The target is a DUF3617 family protein from an unclassified Halomonas.

Target sequence: MSRLNSLALLALLMPCTLWAQDDFQSGLWRVDMTTFNLPRAEDDAPVSSATDTLCLTPEQAQSPQGVVQALWGQVSCNDVEIGYRDGGAKVSVACGEGDSAMRSVDTLTFDSPTAFISELKTDSHGYTAQTLSEYRWLASDC

Starting binder: NKPVTFSFSEFAKTKDPAKKREMIKNLKKIFAQMFGADAADDDEAFKAFFNMFVSRLMRYADAFADSDRDDVRDFFERFLRQ

Co-folded model of the target and the binder:
Amino acid sequence: MSRLNSLALLALLMPCTLWAQDDFQSGLWRVDMTTFNLPRAEDDAPVSSATDTLCLTPEQAQSPQGVVQALWGQVSCNDVEIGYRDGGAKVSVACGEGDSAMRSVDTLTFDSPTAFISELKTDSHGYTAQTLSEYRWLASDC
Amino acid sequence: NKPVTFSFSEFAKTKDPAKKREMIKNLKKIFAQMFGADAADDDEAFKAFFNMFVSRLMRYADAFADSDRDDVRDFFERFLRQ
Repeated sequence: MSRLNSLALLALLMPCTLWAQDDFQSGLWRVDMTTFNLPRAEDDAPVSSATDTLCLTPEQAQSPQGVVQALWGQVSCNDVEIGYRDGGAKVSVACGEGDSAMRSVDTLTFDSPTAFISELKTDSHGYTAQTLSEYRWLASDC
Repeated sequence: NKPVTFSFSEFAKTKDPAKKREMIKNLKKIFAQMFGADAADDDEAFKAFFNMFVSRLMRYADAFADSDRDDVRDFFERFLRQ
């Protein structure tokens, strides 16, 4: 008898399972980057810190694939592999040959339409560098 | 003594070749801190590092440069050949 009422109640309690995606705000983003050598202690000083910007086009902002294209889409390297999962992506890139080879794995976590995180680990010459990047939306225009 | 820093957007916007060269020297210092002095003397490894992140330079050059996306890449490659 009250099945329609129960469905209406469930619809009120199901707040957007349909859209658990992935749209981002287009425009100007701030990125705060901090780089460390690994292994590290929690109080080790970073090798480098920087603030920079990224412009996401409306096309790039429509999906995780668009964000990955903005970060990695023009890389001139071999062995680019991309995996997508709920709320994230992982990009593996290898550049160079032999003893000069460099490998990176970028683990992306998509927190909201206005915030995402990158953990980049890069290996070269027997060392590993970790760059932690926090991306936050600033403005609709670049 | 300030920490050595590098900004891709500032590098792309900088027109003065001498200032760009100084920014690349700063990037090489950061690269040496990341991967050791042997890596810093390895021009092929530094080129691989640049190629790995060139898309970030091209994005900023497009956003702030007047005309030619390839100028940033060409400048960097000429610097490495010196």

All structures and binding outcomes here are computer predictions, not measurements.

How would replacing the binder's F with R at position 8 and S with H at position 9 change engagement? Both original residues hydrogen-bond to the target's D52. Predicted engagement weakens. R8 adds a salt bridge to D52, but H9 loses serine's bonds, so the new charge pair may not repay the loss.

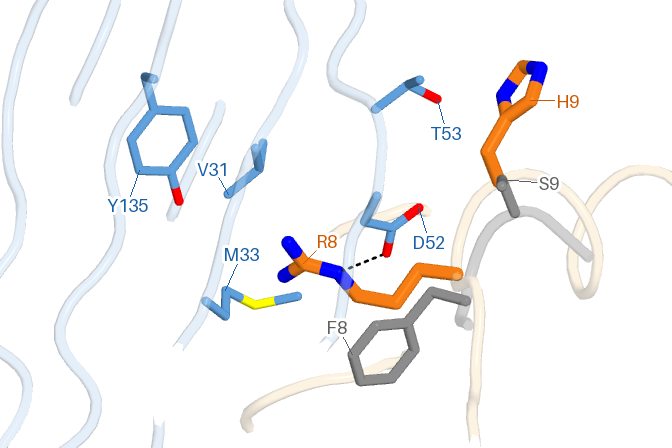
F to R at position 8 and S to H at position 9 near the target's D52 and T53, with old side chains gray, new ones orange and target residues blue. Dashes in these pictures mark polar contacts in a single prediction; the text follows the consensus of the predictions, so the two can differ.

Would F to H at position 53 and S to E at position 55 help or hurt? In helix 4, F53 rests against the target's W72 and L120, while S55 bonds to its L71 backbone. Neither, the prediction says. H53 keeps L120 and E55 only brushes S76, but the binder's R56 picks up L71 and W72, perhaps compensating.

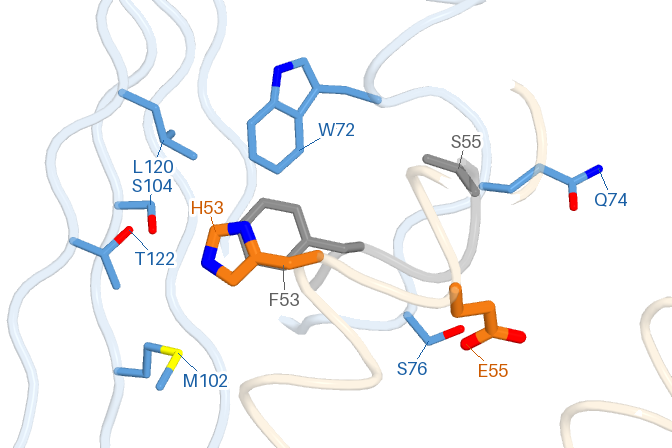
F to H at position 53 and S to E at position 55, with the target's W72, S76 and L120.

With S to N at position 9, R to E at position 59 and R to Y at position 73, would binding stay the same? S9 bonds to the target's D52, R59 grazes its A70 region, and R73 has no steady partner. Predicted binding is about the same. N9 bonds to D52 and T53, plausibly standing in for serine. Y73 bonds to the target's S76, and E59 loses touch.

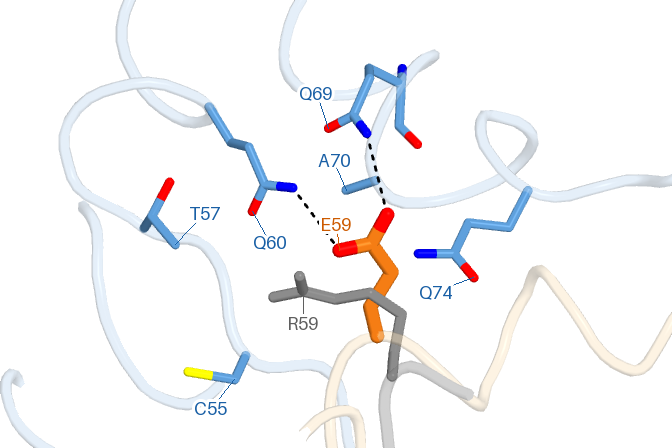
R to E at position 59, with the target's C55, Q60 and A70.

Does a variant with F to H at position 53 and L to R at position 57 gain or lose affinity? F53 lies against the target's W72 and L120, and L57 makes no lasting contact. Predicted affinity is roughly conserved. H53 only skims L120, and R57 the target's M33 and D52, suggesting that F53's packing is dispensable here.

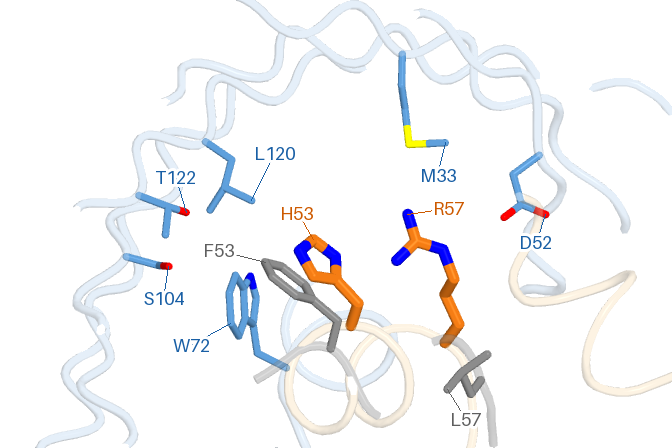
F to H at position 53 and L to R at position 57, with the target's M33, D52 and L120.

What do S to R at position 9 and F to I at position 49 do to engagement? S9 bonds to the target's D52, and F49 leans on its M102. Modelled engagement falls sharply. I49 still reaches M102, but R9 bonds to the target's T53 instead, and binder residues 7 and 8 also release D52. Arginine may be too bulky here, though the smaller I49 could share the blame.

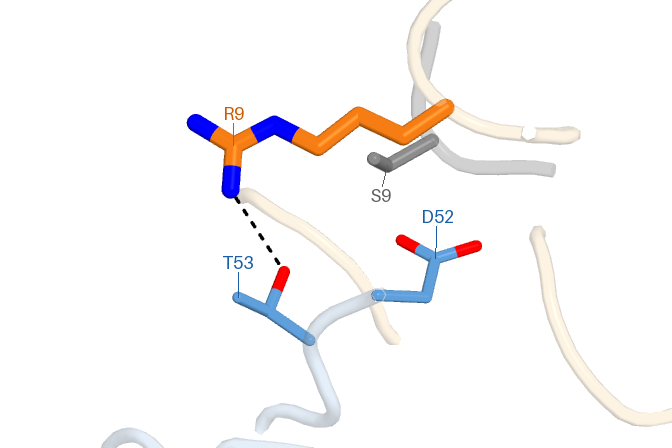
S to R at position 9, beside the target's D52 and T53.

Is the interaction helped or hurt by I to R at position 30, D to E at position 38 and R to E at position 56? The originals lightly touch the target's S48, H125 and L71/W72/D106 patch, respectively. It is predicted to suffer. R30 bonds to S48, E38 loses contact, and E56 merely brushes L71. A negative charge near the acidic D106 is one possible cost.

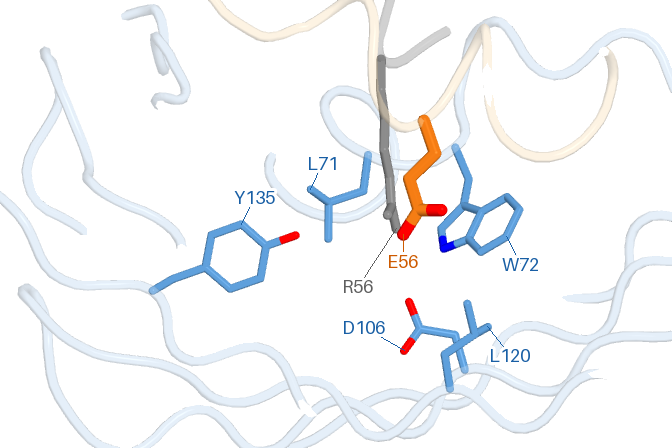
R to E at position 56, with the target's L71, W72 and D106.

Would binding hold steady with E to K at position 44, A to K at position 48 and F to M at position 64? E44 grazes the target's S100, A48 sits against its C95, and F64 has no stable contact. No, predicted binding drops steeply. Of the new residues, only K48 finds a partner, the target's G96. The binder's M52 also loses the target's V93, so a long, charged lysine may disturb this hydrophobic patch.

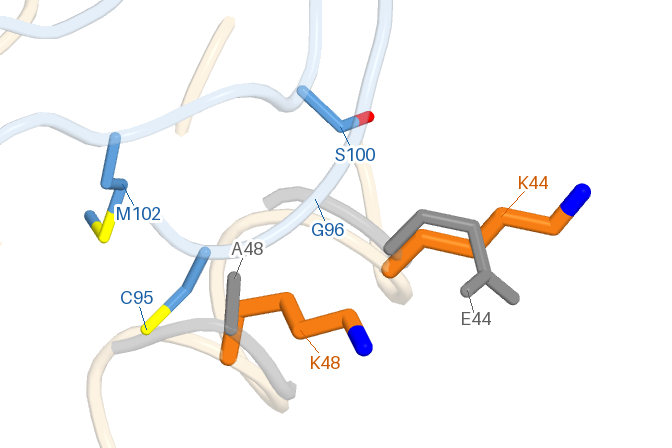
E to K at position 44 and A to K at position 48, with the target's C95, G96 and S100.

Is affinity gained or lost with V to I at position 4, L to R at position 57 and A to S at position 61? Only V4 touches the target, faintly, at S48. Predicted affinity rises, and this variant becomes the working design. I4 and the binder's F6 pair backbone to backbone with the target's S49 to T51 strand. R57 forms a salt bridge with the target's D52, which loses bonds from binder residues 7 to 9, and S61 makes no contact. Strand pairing is a plausible cause, since R57 brought no gain alongside H53.

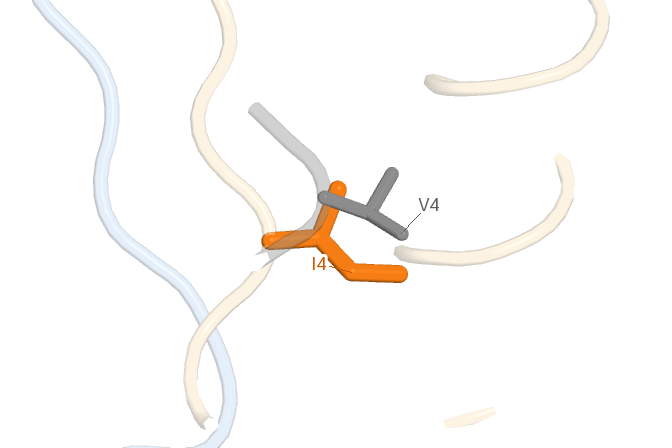
V to I at position 4, with no target residue close enough to draw.

How does engagement respond to P to T at position 3 and M to I at position 52? P3 rests on the target's S48, and M52 fills the patch around its W72, V93, C95 and M102. Computed engagement strengthens, and both replacements join the working design. T3 bonds to the target's P46 backbone, while I52 keeps most of methionine's contacts. Either the added bond or the stiffer hydrophobic side chain could be responsible.

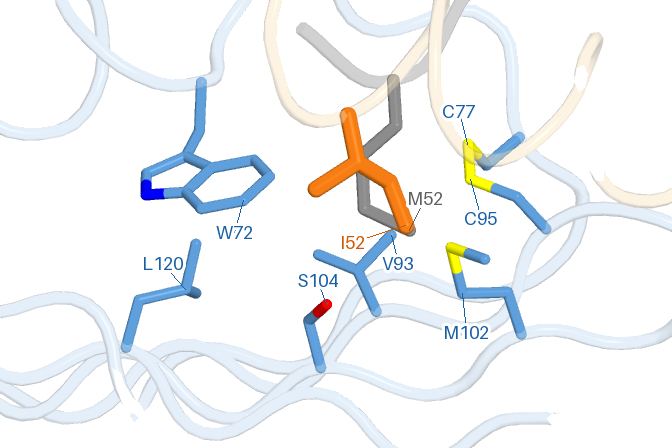
M to I at position 52, with the target's W72, V93, C95 and M102.

Do S to K at position 7, I to Q at position 30 and R to I at position 59 help or hurt? S7 brushes the target's T51, I30 lies against its S48, and R59 now bonds to its Q74. They hurt badly in the prediction. K7 loses contact, Q30 bonds to S48, and I59 touches Q74 without bonding. The binder's I4 also loses its strand pairing, which may matter more, as giving up R59 was tolerated earlier.

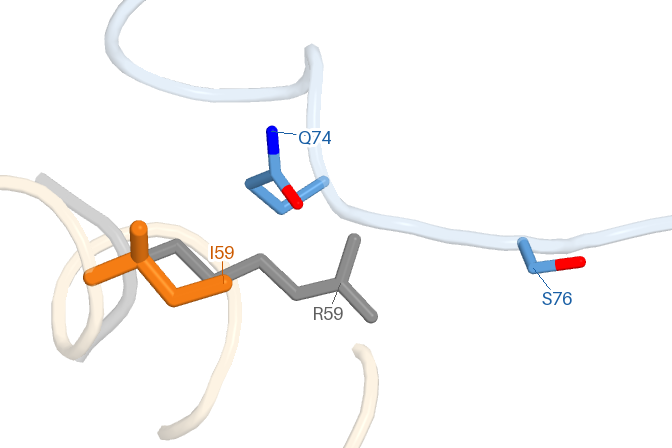
R to I at position 59, near the target's Q74 and S76.

Is binding unchanged by G to S at position 36, N to F at position 51 and R to Q at position 57? G36 skims the target's Y127, N51 bonds to its S76 backbone, and R57 rests on its M33. No, modelled binding is far weaker. S36 meets Y127 and Q57 keeps M33, but F51 gives up the bond, and strand pairing with the target's T51 disappears. Those lost bonds, or the missing charge near its D52, may explain the fall.

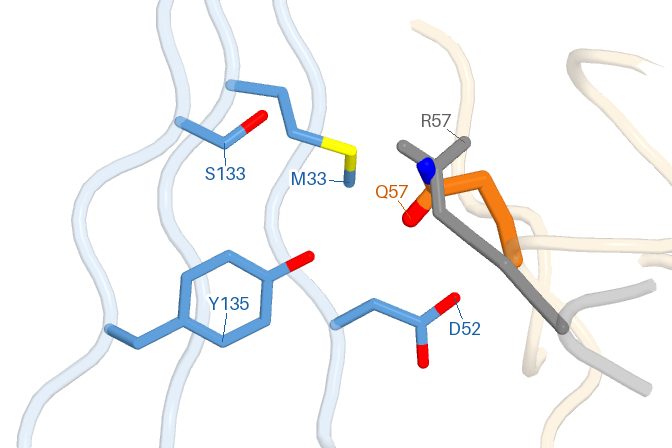
R to Q at position 57, with the target's M33 and D52.

Do A to Q at position 65 and D to E at position 70 add or cost affinity? Neither original has a steady target partner. Predicted affinity hardly moves. The new residues also make no contact, probably because these sites lie outside the interface.

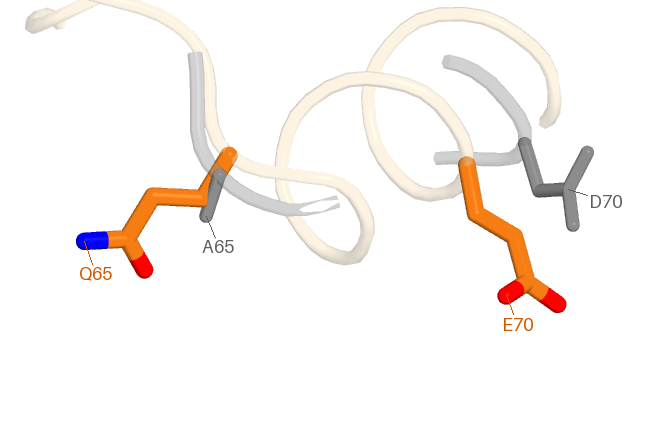
A to Q at position 65 and D to E at position 70, with no target residue close enough to draw.

How would F to D at position 6, A to Q at position 39 and R to F at position 56 alter engagement? F6 pairs with the target's strand, A39 touches its H125, and R56 bonds to its L71 backbone while lying against W72 and V75. Predicted engagement weakens greatly. The variant has no reliable placement, so its contacts are unknown. In general, aspartate suits strands poorly, and phenylalanine cannot make arginine's side-chain bonds.

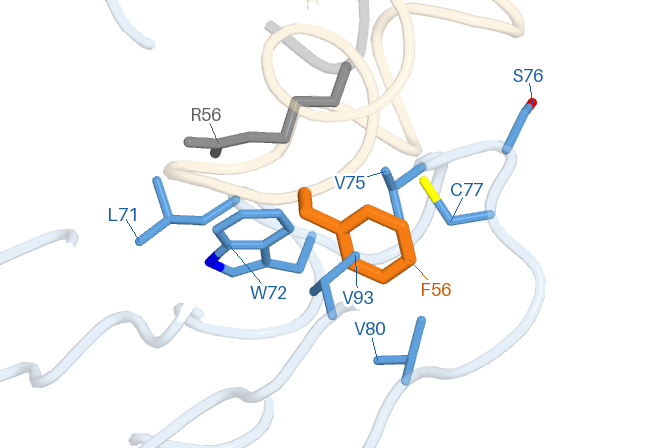
R to F at position 56, laid onto the earlier design's pose, with the target's L71, W72 and V75.

Would S to D at position 7, F to Y at position 31 and A to E at position 32 help or hurt? S7 grazes the target's T51, F31 grazes its M102, and A32 has no partner. They are predicted to help, and all enter the working design. D7 and Y31 still touch only lightly, and E32 not at all, so direct contacts explain little. The binder's S9 now bonds to the target's D52 and T53, hinting at an indirect benefit.

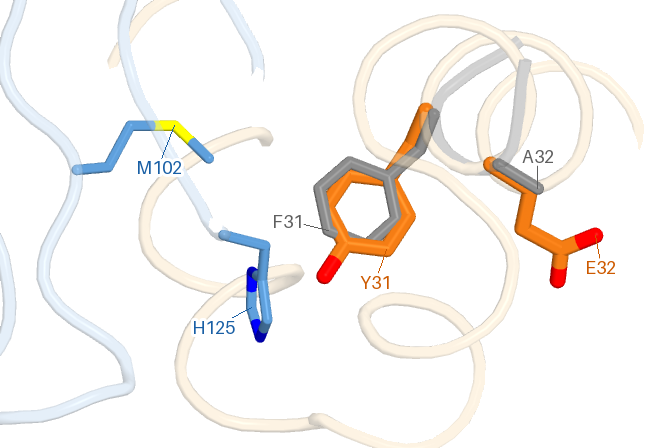
F to Y at position 31 and A to E at position 32, with the target's M102 and H125.

Would binding remain the same after A to S at position 45, F to H at position 53 and L to R at position 80? A45 touches the target's S100, F53 its L120 and T122, and L80 nothing. Yes, predicted binding is about level. S45 bonds to the target's S124 and H53 to T122, while R80 stays free. The binder's S9 loses bonds, perhaps cancelling these gains.

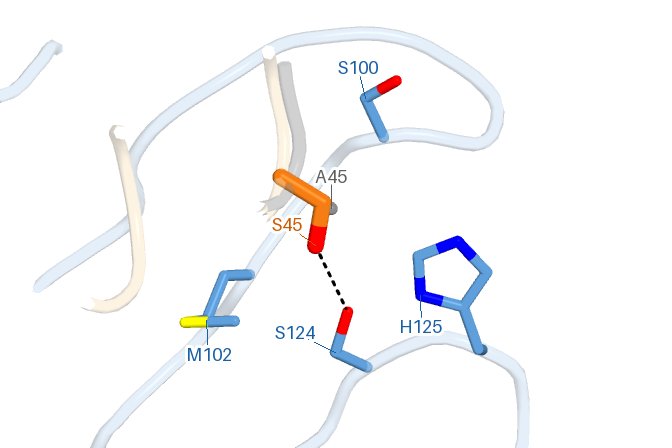
A to S at position 45, with the target's S100 and S124.

Does affinity rise or fall with F to H at position 53, A to Q at position 65 and V to A at position 72? Only F53 contacts the target, at L120 and T122. Predicted affinity falls. H53 keeps both partners and bonds to T122, Q65 and A72 make no contact, and the binder's S9 again loses bonds. Since H53 and Q65 appeared in neutral variants, suspicion falls on A72, which might loosen the binder's own fold.

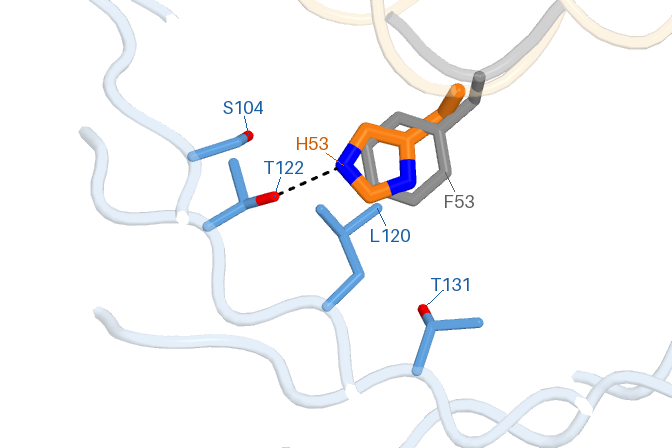
F to H at position 53, with the target's L120 and T122.

The best design is the working design that gained D7, Y31 and E32, and also carries T3, I4, I52, R57 and S61. It is predicted to bind far better than the start, with a confidently modelled interface.

Final binder: NKTITFDFSEFAKTKDPAKKREMIKNLKKIYEQMFGADAADDDEAFKAFFNIFVSRRMRYSDAFADSDRDDVRDFFERFLRQ

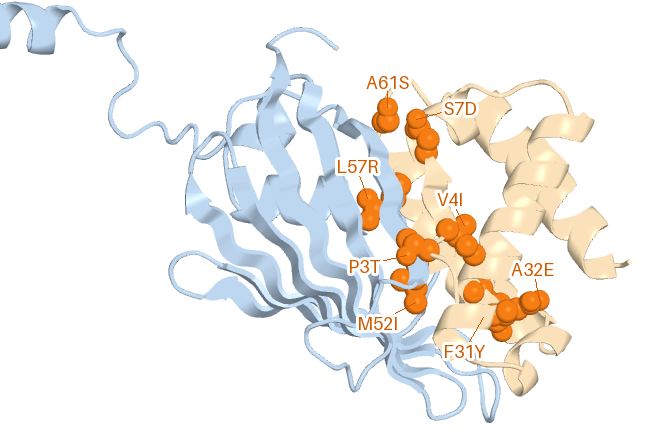
The whole final complex, with the target pale blue, the binder pale orange and side chains that differ from the start as orange spheres.

The predictions favor a binder that pairs its backbone with the target's V47 to T51 strand through positions 4, 6 and 8. Near the target's D52, they favor a small hydrogen-bonding residue at binder position 9 and arginine at 57. Hydrophobic binder residues M34, F35, A48, F49 and I52 cover the target's surface from W72 and C95 across M102 to A129, while position 53 tolerates histidine. At the edges, the binder's D42 bonds to the target's S100 and H125, and its R56, R59 and Y60 to the backbone from L71 to Q74.

Replacements were tested in groups, so individual blame is uncertain. Still, the predictions argue against bulky residues at binder position 9, lysine at 7 or 48, aspartate at 6, polar residues at 30, and giving up arginine at 56.